How can an antibody grip a surface that mixes exposed hydrocarbon with scattered charges? This site on a bacterial DUF4304 domain-containing protein combines helices bearing alanine, leucine and aromatic side chains with loops that offer aspartates and backbone polar groups. A binder must cover the greasy patches without stranding polar atoms away from water.

Target sequence: MDMKRWLDTLLSELQTEYLKSAGYRKQGRTFSRSRSGYTERFNVQGSSWNGTGVKWRFYLNVGIEFNDVPPELYWSYFSHTHWAARAEALVTDAPSDWNYDSNTDRVALKALLAQTIFAASRTLEARSADLRAEYLNKHYASRKSVGT

Starting antibody Fv: VH: QVQLQQSDAELVKPGASVKISCKASGYNFTNYAMHWAKQKPEQGLEWIGYINPGNGSTKYNEKFKGKATLTADKSSSTAYMQLNSLTSEDSAVYFCKRSFFKHWGQGTTLTVSS VL: DIQMTQSPASLSVSVGETVTITCRASENVILFIAWYQQKQGKSPQLLVYAASKLADGVPSRFSGSGSGTQYSLKINSLQSEDFGSYYCQHEFGFTMTFGGGTRLEIK

In silico complex, binder last:
């Protein structure tokens, strides 16, 4: 049983069934959509322990890239992001443990992923200005105030 | 195979409380919210609320705040709904339903009668 | 709270006819719509999920469509076993609401 292909197929179905009509593009295991003033990205990250005899697992990573801010920082899951977090940090109802096997209910997992992505997107929209200010303060204000 | 097995029908007096159970099997209980719905005779389905069994988080339809209390026991994979201060308006069939479409309990009939 | 307005409330039709049941959501529910059939004394049974995906084992005479705030269930060539009640349901925002239901009766 190819559990890597199982997940890749599920993510393609997720794109077709839920995310494409909402304006998302898929590249590999990353879904992205342009918003007013930023790009949001959602990445499905397989556990490094997958295929070692432990239960198969992934994580949902969330990233934001502001249009008017230079892309000076990189995160391992995103090429250009100014802020990133796990989805469960943004969405109270998101599972922190995304385990799966060949018997996993694909219909429900796709729906849970889609709803978590949409909930995280609403949180990013509500917080985008604050997240931008936080990034600029941490990155530039600290550098400008350095007397060391 | 996913199964949701609800507790047996209840006949109770006005003013009492009742606790309805929903035992889940065939999936990872903590991965999916458990919802509850009410259906009075000849009437439609009405959402009561949900519980996230993984972290205990709940959300209620405003109509049922103070009426219903949702809990879950991870060790037994069982969700519970307690209904308080019962009146004849609470007589209905109550369903548990796992999030995302397909899976419903068989229903528990509650009759509130003096 | 997202309201679901389902119509018609009841419909009297003959075997072989085509029927359409509609649901309007008060907000965009982004395809988190399901349709259920309920027989008297039974729990609801899933017909359609994600607005248009047919559940396993459901006859192809059933179909769902719609997006945004407007959704429909269509039953082509109605069979005697299709009589009963039908409900739409949203599951957007980790909450849910049901439409008022449609009783489908033999004419």

All structures and binding effects here are model predictions, and experiments might show otherwise. Numbering is sequential along each chain, rather than by an antibody scheme. Residues marked VH or VL belong to the binder, and all others to the target. Each trial mutates the current lead, initially the starting design, and is compared with it.

## Trial 1: VH 55 and VL 93

What happens when VH Asn55Lys in CDR-H2 is combined with VL Gly93Asp in CDR-L3?

Result: Predicted binding is improved, and both mutations are carried forward. VH Lys55 trades a hydrogen bond to the Thr92 backbone for bonds to Ser96 and the Ala94 backbone, while VH Asn52 and VH Ser57 gain bonds to the target's Asp93. VL positions 93 and 94 lose their backbone bonds to Gln115. The richer loop network may outweigh that loss, though neither mutation is tested alone.

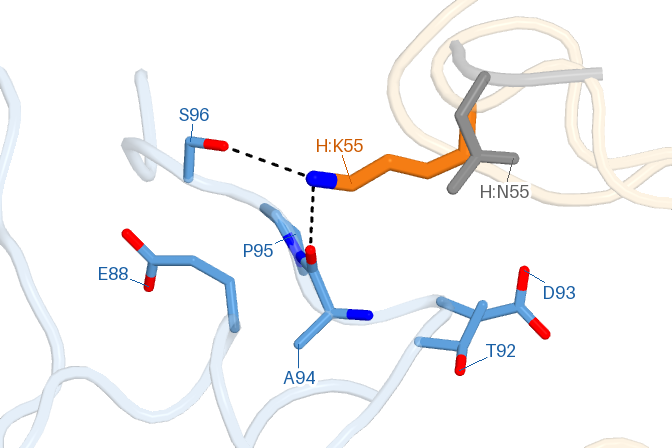
VH Asn55Lys near Thr92, Ala94 and Ser96, with the old side chain gray, the new one orange and target residues blue. In every panel, a dashed line is a polar contact in that particular model; some don't hold up in repeat predictions, and the text doesn't count them.

## Trial 2: VH 52 and VL 94

How do two positive charges fare, VH Asn52Arg in CDR-H2 and VL Phe94Lys in CDR-L3?

Result: The pair is expected to hurt. VH Asn52 hydrogen-bonds to both the side chain and backbone of Asp93, whereas arginine merely rests against it, and VH Tyr50 loses hold of it too. VL Lys94 bonds to the Thr92 backbone but gives up the ring's packing on Val91, Asp93 and Gln115. Opposite charge apparently cannot replace a close fit.

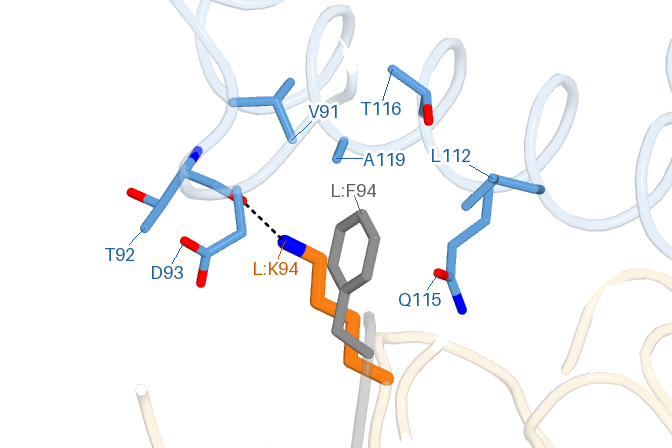
VL Phe94Lys beside Val91, Thr92, Asp93 and Gln115.

## Trial 3: VL 94

What does VL Phe94Asn do alone?

Result: Predicted binding is reduced. Asparagine only grazes Gln115, leaving Val91 and Asp93, and packing by VH Tyr50 and VH Phe101 also suffers. This single mutation suggests that a large nonpolar side chain is needed to span loop and helix here.

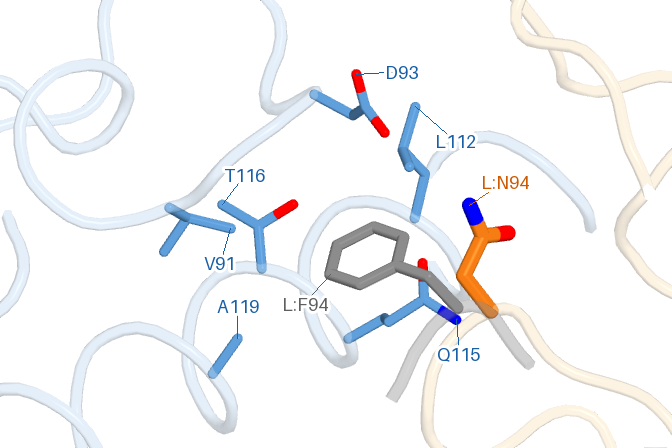
VL Phe94Asn near Val91, Asp93 and Gln115.

## Trial 4: VH 100 and VL 94

What follows from VH Phe100Tyr in CDR-H3 together with VL Phe94Thr?

Result: These mutations are expected to hurt. VH Tyr100 keeps the packing on Ala108, Ala111, Leu112 and Gln115, and adds a hydrogen bond to Gln115. VL Thr94 scarcely reaches the target, and VH Tyr50 and VH Asn52 lose bonds to Asp93. Given trial 3, threonine is the likelier cause.

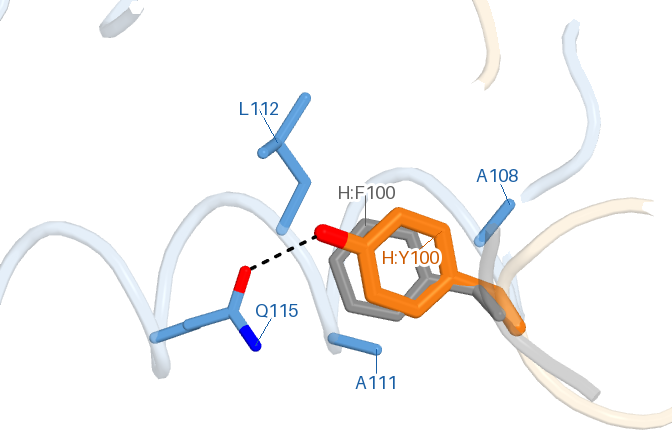
VH Phe100Tyr against Ala108, Ala111, Leu112 and Gln115.

## Trial 5: VH 31

How does VH Asn31Met in CDR-H1 affect the design?

Result: It is expected to help, and joins the current lead. Asparagine brushes Asn99 and Leu112; methionine also reaches Pro95, Trp98 and Leu109. These contacts are all light, but a flexible, nonpolar chain plausibly suits this largely hydrophobic patch better than an amide.

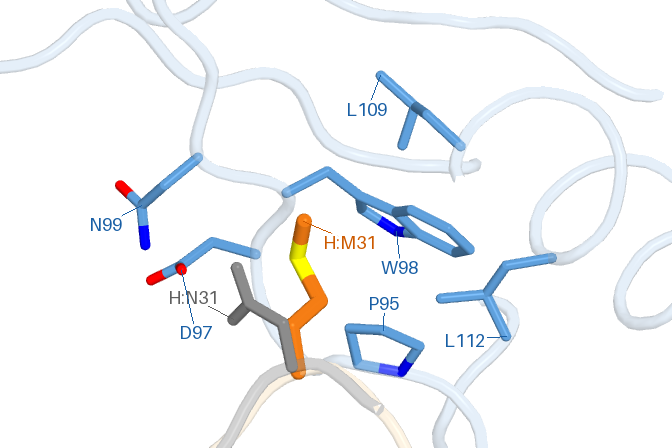
VH Asn31Met near Pro95, Trp98, Asn99, Leu109 and Leu112.

## Trial 6: VH 32 and VL 93

What if VH Tyr32Ser in CDR-H1 accompanies the reversion VL Asp93Gly?

Result: Predicted binding is greatly reduced. In the current lead, VH Tyr32 covers Ala108 and Leu112, and VL Asp93 now forms a salt bridge with Arg122. The mutant cannot be placed reliably on the target, so its contacts are unknown. Because the starting design docks with VL Gly93, suspicion falls mainly on the lost ring.

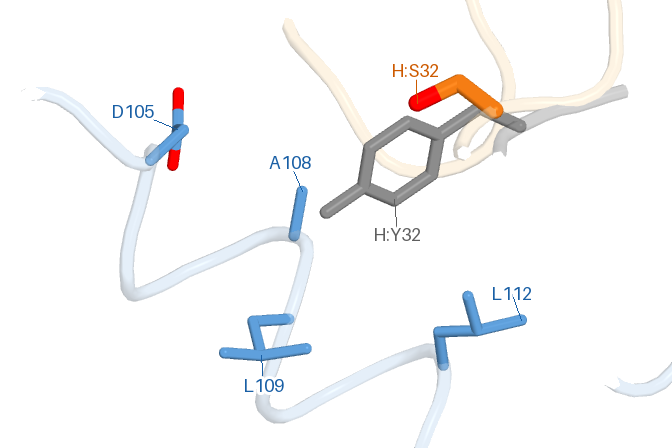
VH Tyr32Ser near Ala108 and Leu112.

## Trial 7: VH 101 and VL 31

What comes of VH Phe101Ile in CDR-H3 with VL Leu31Phe in CDR-L1?

Result: The pair is expected to hurt badly. VH Phe101 lies against Val107 and Ala111, but isoleucine only skims Asp105 and Ala108, and the salt bridge from VH Arg98 to Asp105 disappears. VL position 31 is peripheral with either residue, so disruption of CDR-H3 seems the likelier explanation.

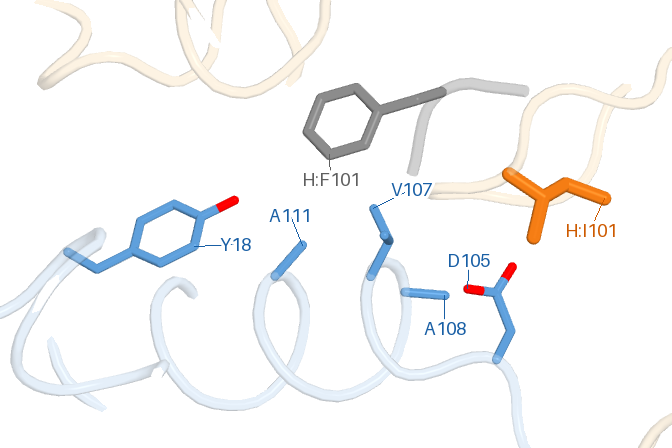
VH Phe101Ile near Asp105, Val107, Ala108 and Ala111.

## Trial 8: VL 30 and VL 92

How does the design respond to VL Ile30His in CDR-L1 and VL Phe92Tyr in CDR-L3?

Result: Predicted binding is improved, and both mutations stay. VL His30 sits on Phe118, as isoleucine does. VL Tyr92 keeps its contact with Arg122, adds a hydrogen bond to it and reaches Phe118, while VL Asp93 loses its salt bridge. VH Met31 also settles against Pro95. A ring with a polar tip seems suited to this aromatic and charged corner, although the two mutations' contributions cannot be separated.

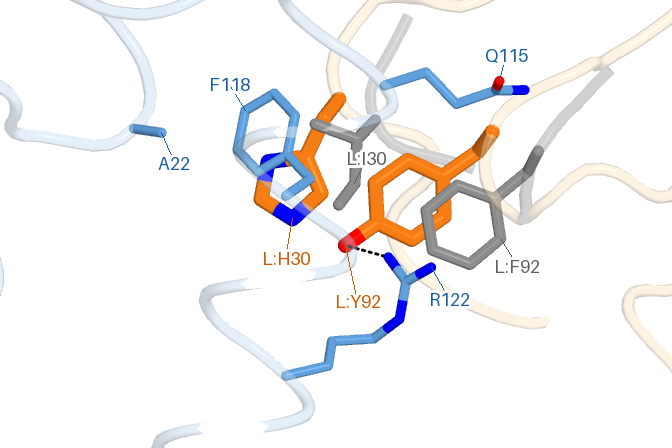
VL Phe92Tyr and VL Ile30His around Phe118 and Arg122.

## Trial 9: VH 100 and VL 92

What is the effect of the aliphatic substitutions VH Phe100Leu and VL Tyr92Val?

Result: Together they are expected to hurt. VH Leu100 keeps Ala111 and Leu112 but loses Ala108 and Gln115. VL Val92 leaves Phe118 and hardly meets Arg122, with no hydroxyl to bond to it. Both probably cover too little surface.

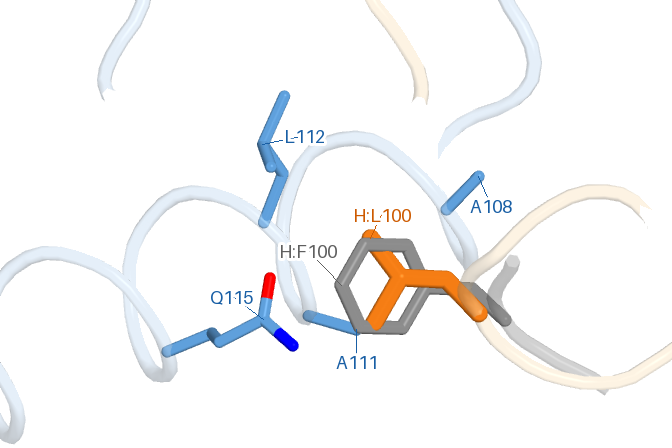
VH Phe100Leu beside Ala108, Ala111, Leu112 and Gln115.

## Trial 10: VH 100 and VH 101

What do the larger rings of VH Phe100Trp and VH Phe101Tyr do?

Result: Predicted binding is essentially unchanged, and neither is kept. VH Trp100 covers the same residues as phenylalanine. VH Tyr101 retains Val107 and exchanges packing on Ala111 for a hydrogen bond to Tyr18. Larger aromatics appear to fit without net benefit.

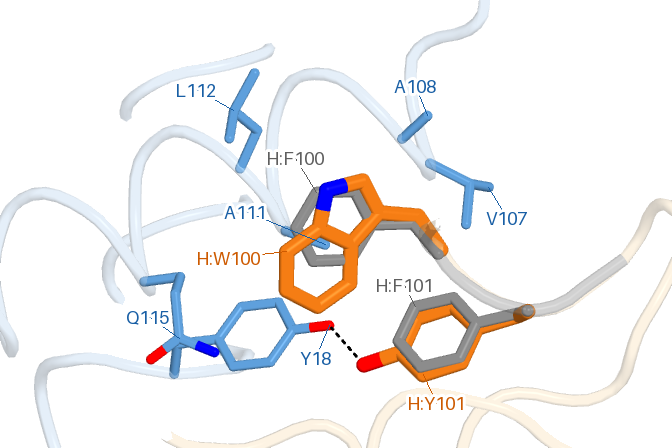
VH Phe100Trp and VH Phe101Tyr near Tyr18, Val107, Ala111 and Leu112.

## Trial 11: VH 50 and VH 100

How does VH Tyr50Ile in CDR-H2 fare with VH Phe100Thr?

Result: Predicted binding is sharply reduced. VH Tyr50 both touches and hydrogen-bonds to Asp93, whereas isoleucine makes no lasting contact. VH Thr100 retains only Ala111. VH Met31 also leaves Pro95 and Leu112, and VH Asn52 loses a bond to Asp93. Loosening the loop and helix contacts together may explain the size of the drop.

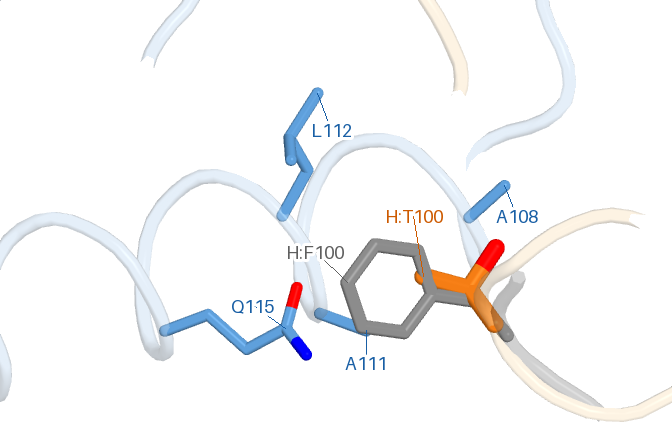
VH Phe100Thr near Ala108, Ala111, Leu112 and Gln115.

## Trial 12: VH 100 and VL 50

What happens with VH Phe100Val plus VL Ala50Tyr in CDR-L2?

Result: This combination is expected to hurt. VH Val100 no longer reaches Gln115, and VL Tyr50 contacts only Tyr18, which alanine already touches. The salt bridge from VH Arg98 to Asp105 breaks, and VH Met31 and VH Lys55 change partners. Either the lost ring or the added bulk could be shifting the fit.

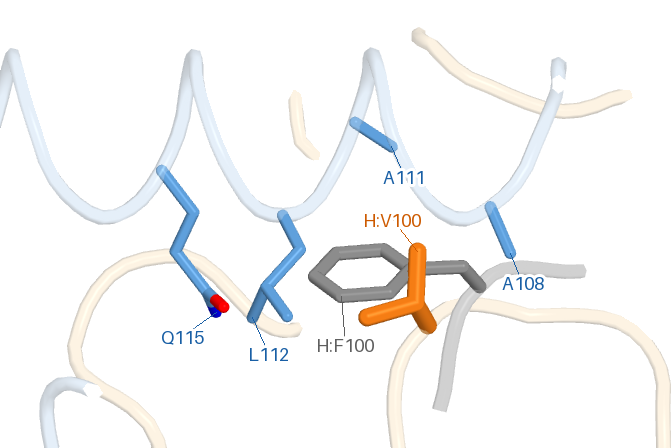
VH Phe100Val beside Ala108, Ala111, Leu112 and Gln115.

## Trial 13: VL 49

What does the framework mutation VL Tyr49Trp do?

Result: It is expected to make little difference, and the current lead stands. Tryptophan keeps the contact with Val107 and extends to Glu17, but VL Lys53 loses its salt bridge to that glutamate. Gain and loss may cancel.

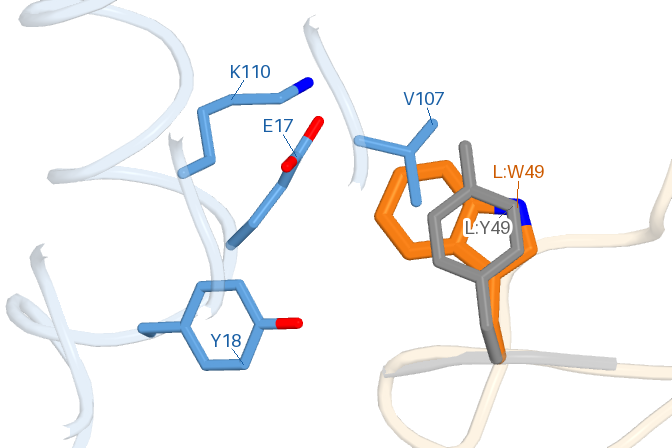
VL Tyr49Trp near Glu17 and Val107.

## Trial 14: VH 32 and VL 32

What follows from VH Tyr32Phe with VL Phe32Leu in CDR-L1?

Result: Predicted binding stays about level, so neither is adopted. VH Phe32 holds Ala108 and Leu112 and adds Leu109, suggesting that the hydroxyl is dispensable. VL Leu32 matches phenylalanine's contacts with Tyr18, Ala111, Ala114, Gln115 and Phe118, so nonpolar bulk may suffice there.

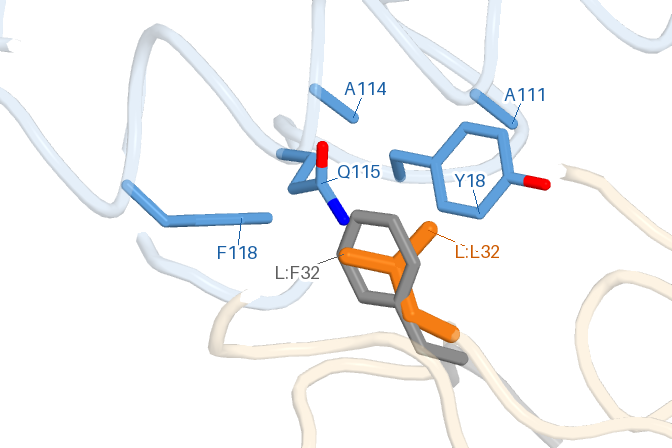
VL Phe32Leu among Tyr18, Ala111, Ala114, Gln115 and Phe118.

## What the target wants

The best design comes from trial 8 and carries VH Asn31Met, VH Asn55Lys, VL Ile30His, VL Phe92Tyr and VL Gly93Asp. Its predicted binding is greatly improved over the start, and its interface is modelled with confidence.

Final design: VH: QVQLQQSDAELVKPGASVKISCKASGYNFTMYAMHWAKQKPEQGLEWIGYINPGKGSTKYNEKFKGKATLTADKSSSTAYMQLNSLTSEDSAVYFCKRSFFKHWGQGTTLTVSS VL: DIQMTQSPASLSVSVGETVTITCRASENVHLFIAWYQQKQGKSPQLLVYAASKLADGVPSRFSGSGSGTQYSLKINSLQSEDFGSYYCQHEYDFTMTFGGGTRLEIK

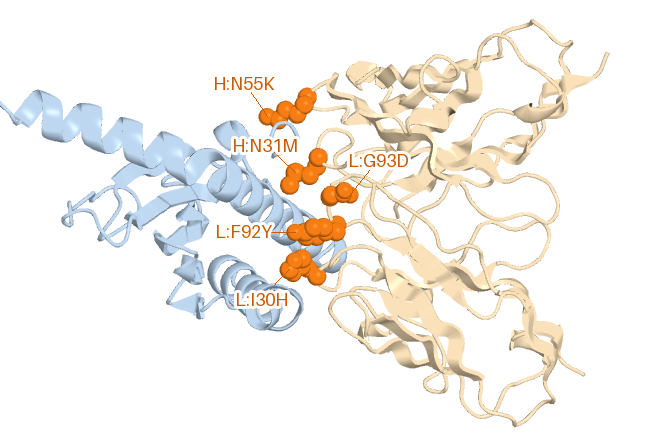
The whole final complex, with the target pale blue, the binder pale orange and side chains that differ from the start as orange spheres.

The predictions favor broad nonpolar cover of the helix from Val107 to Phe118: aromatic rings at VH 32, 100 and 101, and phenylalanine or leucine at VL 32. They also favor VL Phe94 spanning loop and helix, and VH Met31 against Pro95, Trp98 and Leu112. These last two have the most direct support, from single mutations.

Around that core, the favored design surrounds Asp93 with hydrogen bonds from VH Tyr50, VH Asn52 and VH Ser57, while VH Lys55 reaches Ala94 and Ser96. VH Arg98 pairs with Asp105 and VL Lys53 with Glu17. VL Tyr92 meets both Phe118 and Arg122, with VL His30 also on Phe118.

The predictions argue against polar replacements for VL Phe94, against disturbing the Asp93 network and against shrinking the VH rings, though the last two rest on paired mutations. Enlarging rings that already fit brings no clear predicted gain.